# A nanobody against a SnoaL-like protein

The starting design is a nanobody modelled against a SnoaL-like domain-containing protein from Actinomycetes, touching it with all three binding loops (CDRs).

Nanobody: EVQLVESGGGVVQPGGSLRLSCAASGFTLSLYFMYWYRQAAGIERELIASITPDGDIKYADSVKGRFTISRDNSENTMYLQMNSLRAEDTGLYYCVKRLAGVGGDIDDEALLHWGQGTLVTVSS

Target: MPDATAAAVHEHVRAFNARDLDALMRGFTEDAVWITGTTTVRGHAALTELFAGAMAELLPTLTVQSLLAGTDRAACQLVETLTVAGEQRICSIAGFYELRDGRIASAKIYREGSADV

Folding the sequences together gives this model.
Amino acid sequence: MPDATAAAVHEHVRAFNARDLDALMRGFTEDAVWITGTTTVRGHAALTELFAGAMAELLPTLTVQSLLAGTDRAACQLVETLTVAGEQRICSIAGFYELRDGRIASAKIYREGSADV
Amino acid sequence: EVQLVESGGGVVQPGGSLRLSCAASGFTLSLYFMYWYRQAAGIERELIASITPDGDIKYADSVKGRFTISRDNSENTMYLQMNSLRAEDTGLYYCVKRLAGVGGDIDDEALLHWGQGTLVTVSS
Repeated sequence: MPDATAAAVHEHVRAFNARDLDALMRGFTEDAVWITGTTTVRGHAALTELFAGAMAELLPTLTVQSLLAGTDRAACQLVETLTVAGEQRICSIAGFYELRDGRIASAKIYREGSADV
Repeated sequence: EVQLVESGGGVVQPGGSLRLSCAASGFTLSLYFMYWYRQAAGIERELIASITPDGDIKYADSVKGRFTISRDNSENTMYLQMNSLRAEDTGLYYCVKRLAGVGGDIDDEALLHWGQGTLVTVSS
């Protein structure tokens, strides 16, 4: 259902912004795959470490700009705000999500302004 | 707490070899872009080798064919094998981790976590 798919993406963003790692990880299937640039991260243990590191290191905040949701897939435009050496950095992001049983099974993340990793 | 501890530096004759080690703690090394940088006195830091989580490796032209980056995921350790050393290879060698959450599309030194460095001196 598109409403449930949209809700799963919004919950991912909420949990990330709240630094609620337990809630964040409940939104992923056990075999979930996260792809950012040329980096592929598989499974709960690796994803937990990746998100814990991201939450701690640069104070990232995600803002949903636009969301298109189908039955089990979504495309999301986001703004990521980082704090680096006391200064705010802003990155435009697109995320493409596939869901299974109401949880994120895979995500491909693009960051505007980068061709290479 | 993220820590990077370099070792294996020392004094070596031209043409000699050294192997540098970077012991990582507080994170799983294979999940991050990792780099070796070096800095000679009075010169800006130079990126000399990189390895991605997927195992893609790149070298600076100045070291290509002589240096080999590798990692041992079971020991959470990265290595730099340095062969055919030259006087211009003298410098402080740093193990470097890219911060999480910024992928490969932001190229800024403020987004890097640096080790303390290990000194390599190539002299007769």

CDR1 meets the target helix carrying Glu49, CDR2 rests on target Thr39, and CDR3 forms salt bridges with target Glu57 and Arg89. Numbering is sequential along each chain, not by an antibody scheme. All structures and outcomes are computed, not measured in a laboratory. Each mutant carries substitutions in the parent, the best nanobody so far.

## The target's pocket and the edge at Thr38

Are phenylalanine 33 to arginine, glycine 101 to arginine and glycine 103 to tyrosine together predicted to strengthen or weaken binding? To strengthen it, and this mutant becomes the parent. Where glycine had no side chain to offer, Tyr103 fills a hydrophobic pocket of target Phe16, Trp34, Leu62, Ile93 and Ile109, and hydrogen-bonds to target His12. Arg101 trades a backbone bond to target Arg111 for a salt bridge with target Glu80, and Arg33 hydrogen-bonds to target Thr38. Filling the pocket plausibly helps, but the pose shifts and no substitution is isolated.

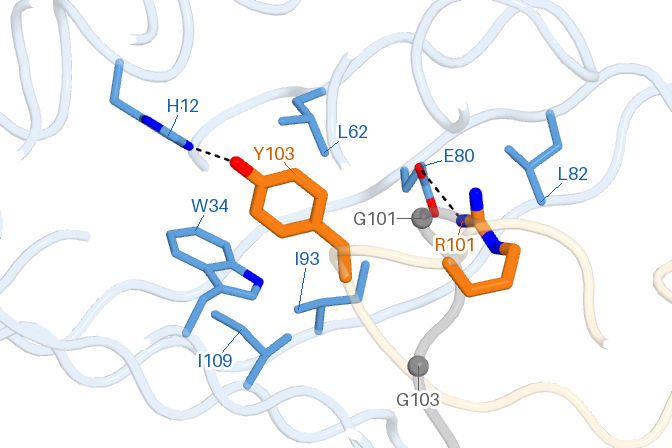
Glycine 103 to tyrosine and glycine 101 to arginine (old gray, new orange), with target residues including His12, Trp34 and Glu80 in blue. Dashes in these pictures mark polar contacts in a single prediction; the text goes by what most predictions agree on, which may be fewer bonds.

Is aspartate 56 to asparagine predicted to bind worse than the parent? Yes, worse. Neither side chain holds a steady target contact, so the contacts leave this unexplained.

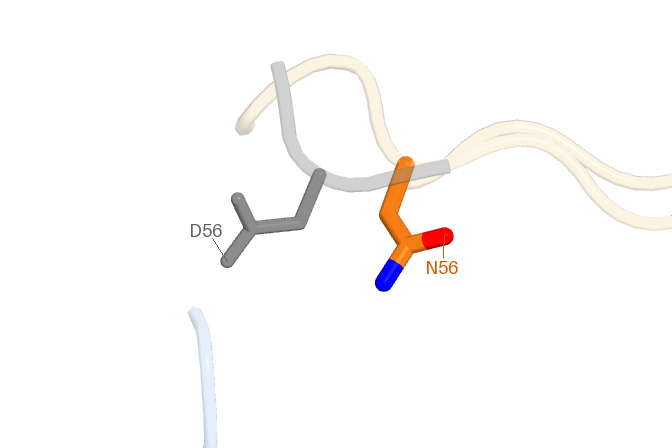
Aspartate 56 to asparagine, with no target residue close enough to draw.

Could aspartate 54 to leucine weaken the interaction? Yes, the predicted loss is large. Aspartate only grazes target Thr38 and Thr40, yet the mutant cannot be placed reliably. A greasy side chain may suit this polar edge poorly.

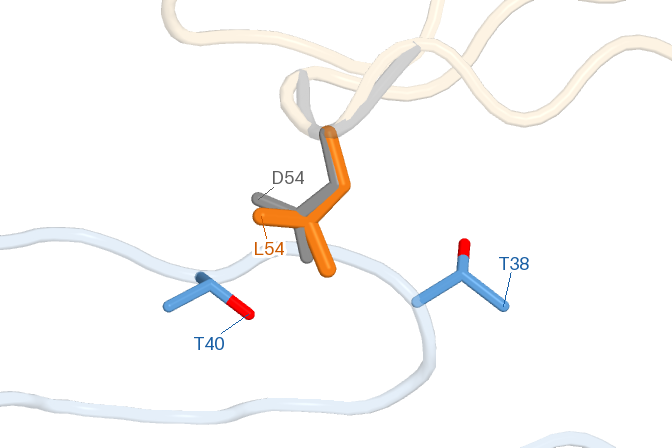
Aspartate 54 to leucine, laid onto the parent's pose beside target Thr38 and Thr40.

## CDR3 beside target Cys91

Is isoleucine 106 to threonine predicted to strengthen or weaken binding? To weaken it. Isoleucine lies against target Cys91 and Arg111, whereas the smaller, polar threonine finds no lasting partner, and binder Tyr103 loses target Phe16. Hydrophobic bulk here may steady the loop.

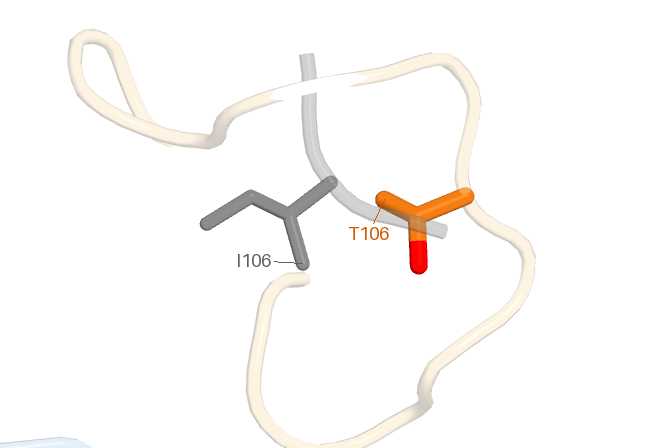
Isoleucine 106 to threonine, with no target residue near enough to show.

Does combining proline 53 to serine, glycine 104 to tryptophan and isoleucine 106 to glutamate give worse predicted binding? Yes, far worse. Ser53 only brushes target Thr39, where proline sat snugly. Trp104 swaps glycine's backbone bond to target Thr36 for contact with target Arg89 and Cys91, while Glu106 loses isoleucine's packing. The pose shifts, perhaps to accommodate the large ring.

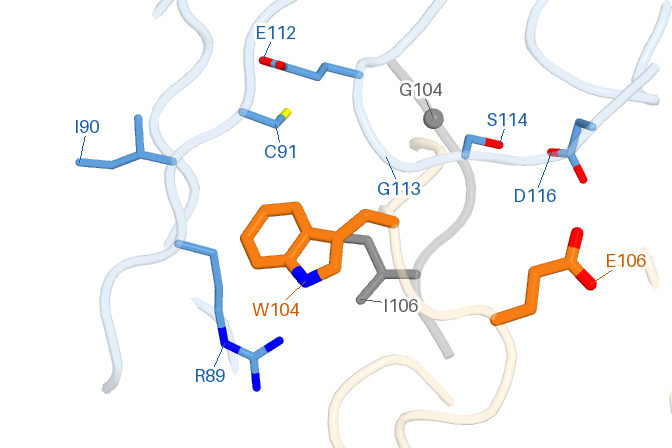
Glycine 104 to tryptophan and isoleucine 106 to glutamate, near target Arg89, Cys91 and Ser114.

## CDR1 and the helix at target Glu49

Could phenylalanine 27 to histidine, leucine 31 to threonine and threonine 52 to serine weaken the interaction? Yes, greatly in the prediction, which finds no dependable pose. In the parent, Leu31 leans on target Ala46 and Glu49, while the other two make only glancing contact. Losing that hydrophobic cover may matter, though any of the three could be responsible.

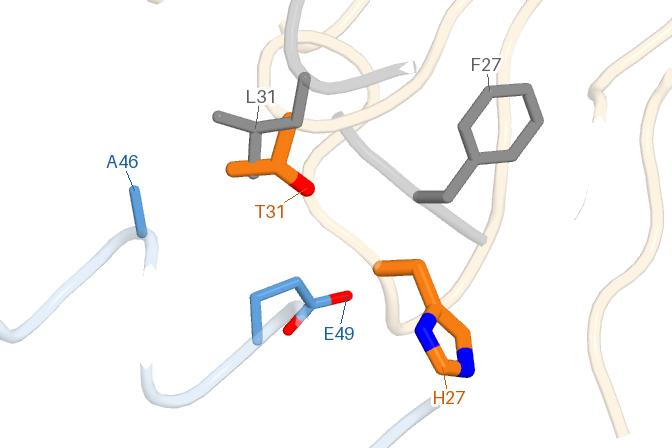
Leucine 31 to threonine and phenylalanine 27 to histidine, beside target Ala46 and Glu49.

Are tyrosine 32 to tryptophan, isoleucine 106 to glutamate and aspartate 107 to serine predicted to strengthen or weaken binding? To weaken it sharply. Trp32 reaches target Gly53, where tyrosine skimmed Glu49 and Leu50 of the same helix, but Glu106 and Ser107 hold nothing and the pose moves. Glutamate again seems a poor stand-in for isoleucine, although it is not tested alone.

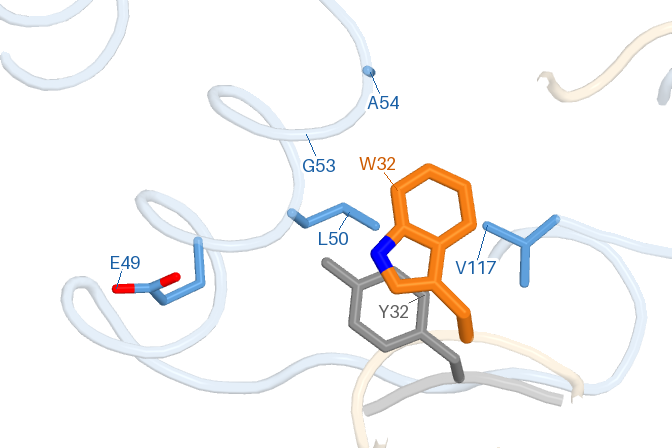
Tyrosine 32 to tryptophan, near target Glu49, Leu50 and Gly53.

## Around target Thr36, Thr38 and Ala54

Is arginine 33 to tyrosine expected to bind worse than the parent? Yes. Both hydrogen-bond to target Thr38, but binder Gly104 and Asp105 lose their backbone bonds to target Thr36 and Arg111. A substitution can apparently keep its own contact while unsettling another loop.

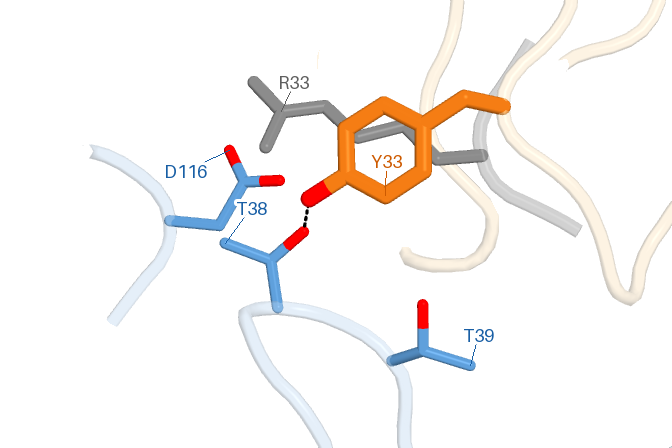
Arginine 33 to tyrosine, with target Thr38, Thr39 and Asp116.

Could threonine 52 to valine, arginine 101 to lysine and glycine 104 to lysine weaken the interaction? Yes, predicted binding falls steeply, with no trustworthy pose to inspect. Lys101 retains the charge that paired with target Glu80, but Val52 lacks threonine's hydroxyl, and Lys104 may crowd the backbone's approach to target Thr36.

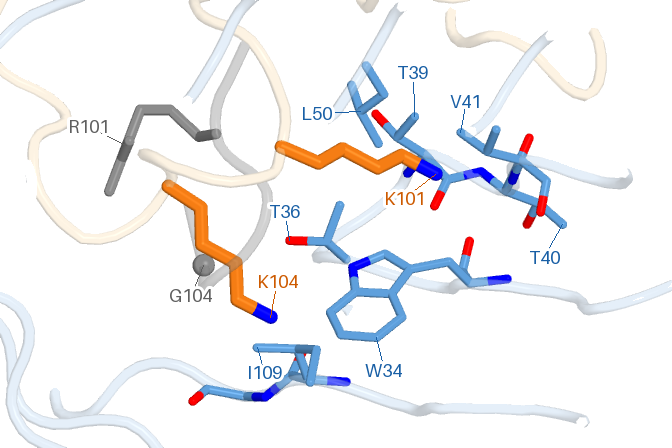
Glycine 104 to lysine and arginine 101 to lysine, laid onto the parent's pose near target Trp34, Thr36 and Thr39.

Is alanine 100 to serine predicted to strengthen or weaken binding? To weaken it. Alanine nestles against target Gly53 and Ala54, while serine merely grazes target Glu57. The pose shifts and binder Leu31 loses its helix contacts, suggesting that a hydroxyl fits this small nonpolar patch badly.

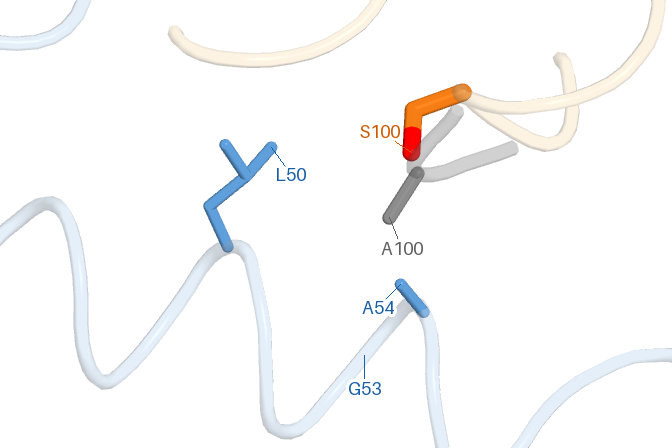
Alanine 100 to serine, beside target Leu50, Gly53 and Ala54.

Is a mutant with threonine 28 to arginine, arginine 101 to glycine and glycine 104 to serine worse than the parent? Yes, its predicted binding is weaker. Arg28 turns a hydrogen bond with target Glu49 into a salt bridge, and Ser104 bonds to target Thr36 and Thr39. However, Gly101 gives up the bridge to target Glu80, and binder Val102 loses its backbone bond to target Trp34. The new contacts seem not to repay these losses.

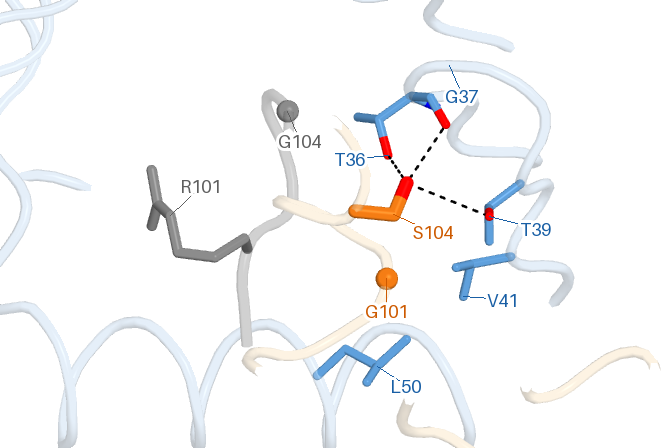
Arginine 101 to glycine and glycine 104 to serine, near target Thr36, Thr39 and Leu50.

## The pocket and its surroundings

Could tyrosine 103 to tryptophan, glycine 104 to glutamine and aspartate 105 to serine weaken the interaction? Yes, they are expected to. Trp103 still occupies the pocket but loses target His12 and Phe16, while positions 104 and 105 lose their backbone bonds. Tyrosine may better match a greasy pocket containing a polar partner.

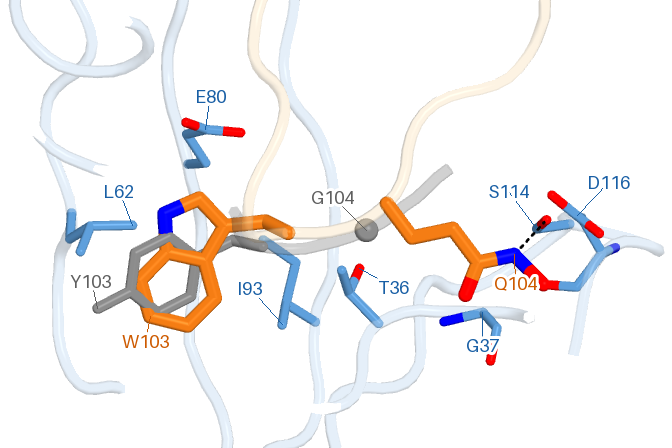
Tyrosine 103 to tryptophan and glycine 104 to glutamine, with target Thr36, Leu62, Glu80 and Ile93.

Is threonine 52 to alanine predicted to strengthen or weaken binding? To weaken it greatly, leaving no reliable pose. Threonine's faint contact with target Thr38 does not explain this; it may instead support the shape of CDR2.

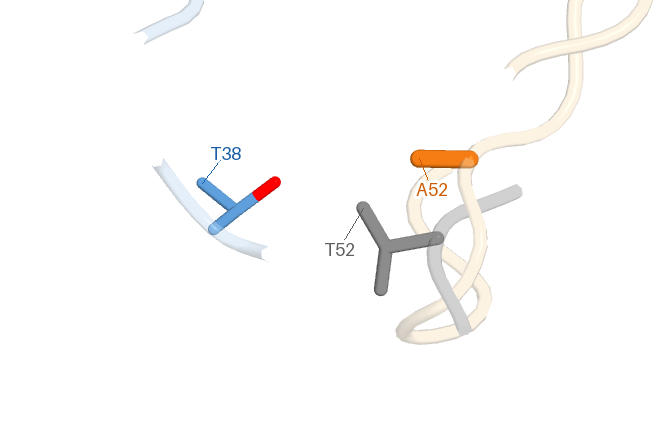
Threonine 52 to alanine, beside target Thr38.

Do aspartate 56 to asparagine, arginine 101 to leucine and glutamate 109 to proline make predicted binding worse? No, it is far better, and all three pass into the new parent. Leu101 abandons the salt bridge with target Glu80 and only brushes target Thr36 and Leu58. Positions 56 and 109 have no steady contacts before or after. Elsewhere, binder Tyr32 and Tyr103 gain hydrogen bonds to target Glu49 and Tyr97, respectively. Since Asn56 alone was unfavorable, leucine or proline may help CDR3 settle, but neither is isolated.

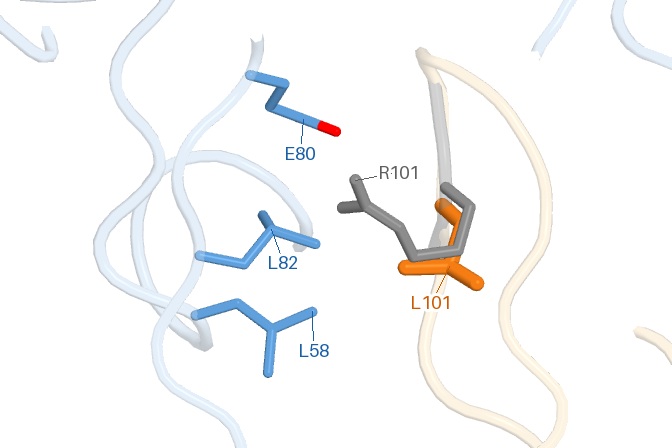
Arginine 101 to leucine, with target Leu58, Glu80 and Leu82.

Could leucine 99 to glutamate weaken the interaction? Unlikely; it is predicted to strengthen it, and this mutant becomes the parent. Leucine rested against target Glu57, and glutamate puts a like charge there, which would normally repel. Yet binder Leu101 and Gly104 gain backbone bonds to target Arg111, and binder Asp105 bonds to target Ser114. The benefit may therefore come indirectly, through the loop.

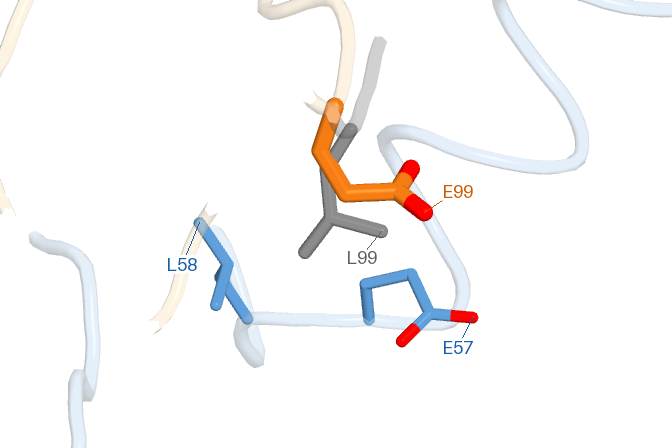
Leucine 99 to glutamate, beside target Glu57 and Leu58.

Are phenylalanine 27 to tyrosine, valine 102 to methionine and glycine 104 to glutamate predicted to strengthen or weaken binding? To weaken it severely. Position 27 still just skims target Glu49. Met102 loses valine's contacts with target Phe16 and Leu50, and Glu104 exchanges backbone bonds to target Glu80 and Arg111 for a bond to target Thr39. The pose shifts and binder Tyr103 loses its bond to target His12, perhaps because the longer side chains displace the loop.

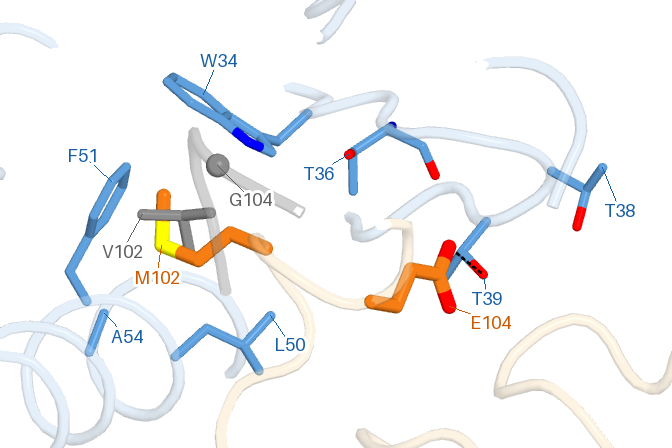
Valine 102 to methionine and glycine 104 to glutamate, near target Trp34, Thr39 and Phe51.

Do asparagine 56 to aspartate, glutamate 99 to asparagine and tyrosine 103 to glycine give worse predicted binding than the parent? Yes, far worse. Asp56 loses a faint touch on target Thr38, and Asn99 removes the like charge beside target Glu57. Gly103 keeps its backbone bond to target Arg111 but forfeits all the ring's pocket contacts, and the pose moves. That loss is the likeliest cause, though unproven.

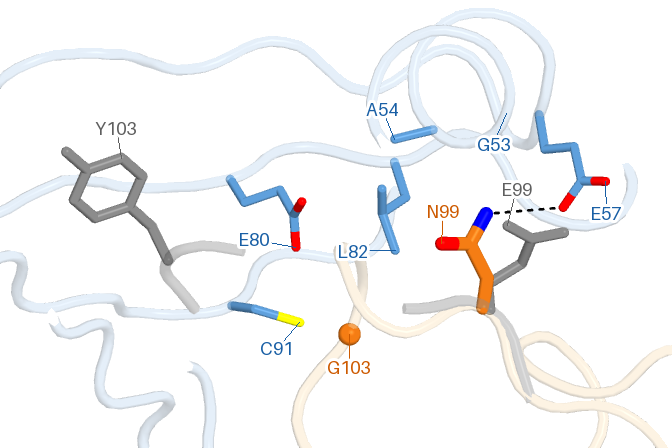
Tyrosine 103 to glycine and glutamate 99 to asparagine, near target Glu57, Glu80 and Leu82.

## The whole interface

The best design is the leucine 99 to glutamate mutant, which also inherits Arg33, Asn56, Leu101, Tyr103 and Pro109. Its interface is confidently modelled, and its predicted binding is far better than the starting design's.

Its sequence: EVQLVESGGGVVQPGGSLRLSCAASGFTLSLYRMYWYRQAAGIERELIASITPDGNIKYADSVKGRFTISRDNSENTMYLQMNSLRAEDTGLYYCVKREALVYGDIDDPALLHWGQGTLVTVSS

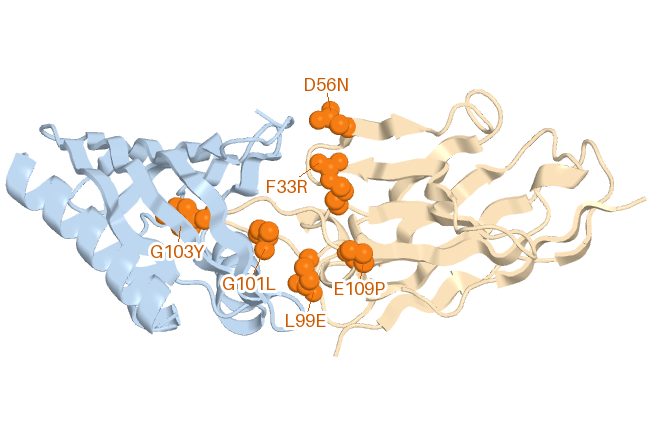
The final complex, with the target pale blue, the binder pale orange and side chains that differ from the start as orange spheres.

The predictions favor a CDR3 that places tyrosine at 103, its ring in the hydrophobic pocket and its hydroxyl near target His12 and Tyr97. Around it they favor small Ala100, compact hydrophobic Val102, Gly104 for close backbone bonding, and nonpolar Ile106. Leu101 and Pro109 are supported only in combination with Asn56, while Glu99 helps despite its acidic neighbor.

Further out, binder Thr28, Leu31 and Tyr32 hold the helix at target Glu49, and binder Asp108 pairs with target Arg89. Along the target's threonine-rich edge, the predictions favor keeping the binder's polar Arg33, Thr52 and Asp54, even where contact looks light. They disfavor the polar replacements tried at 100 and 106, and every mutant with a side chain at 104, though none isolates that substitution.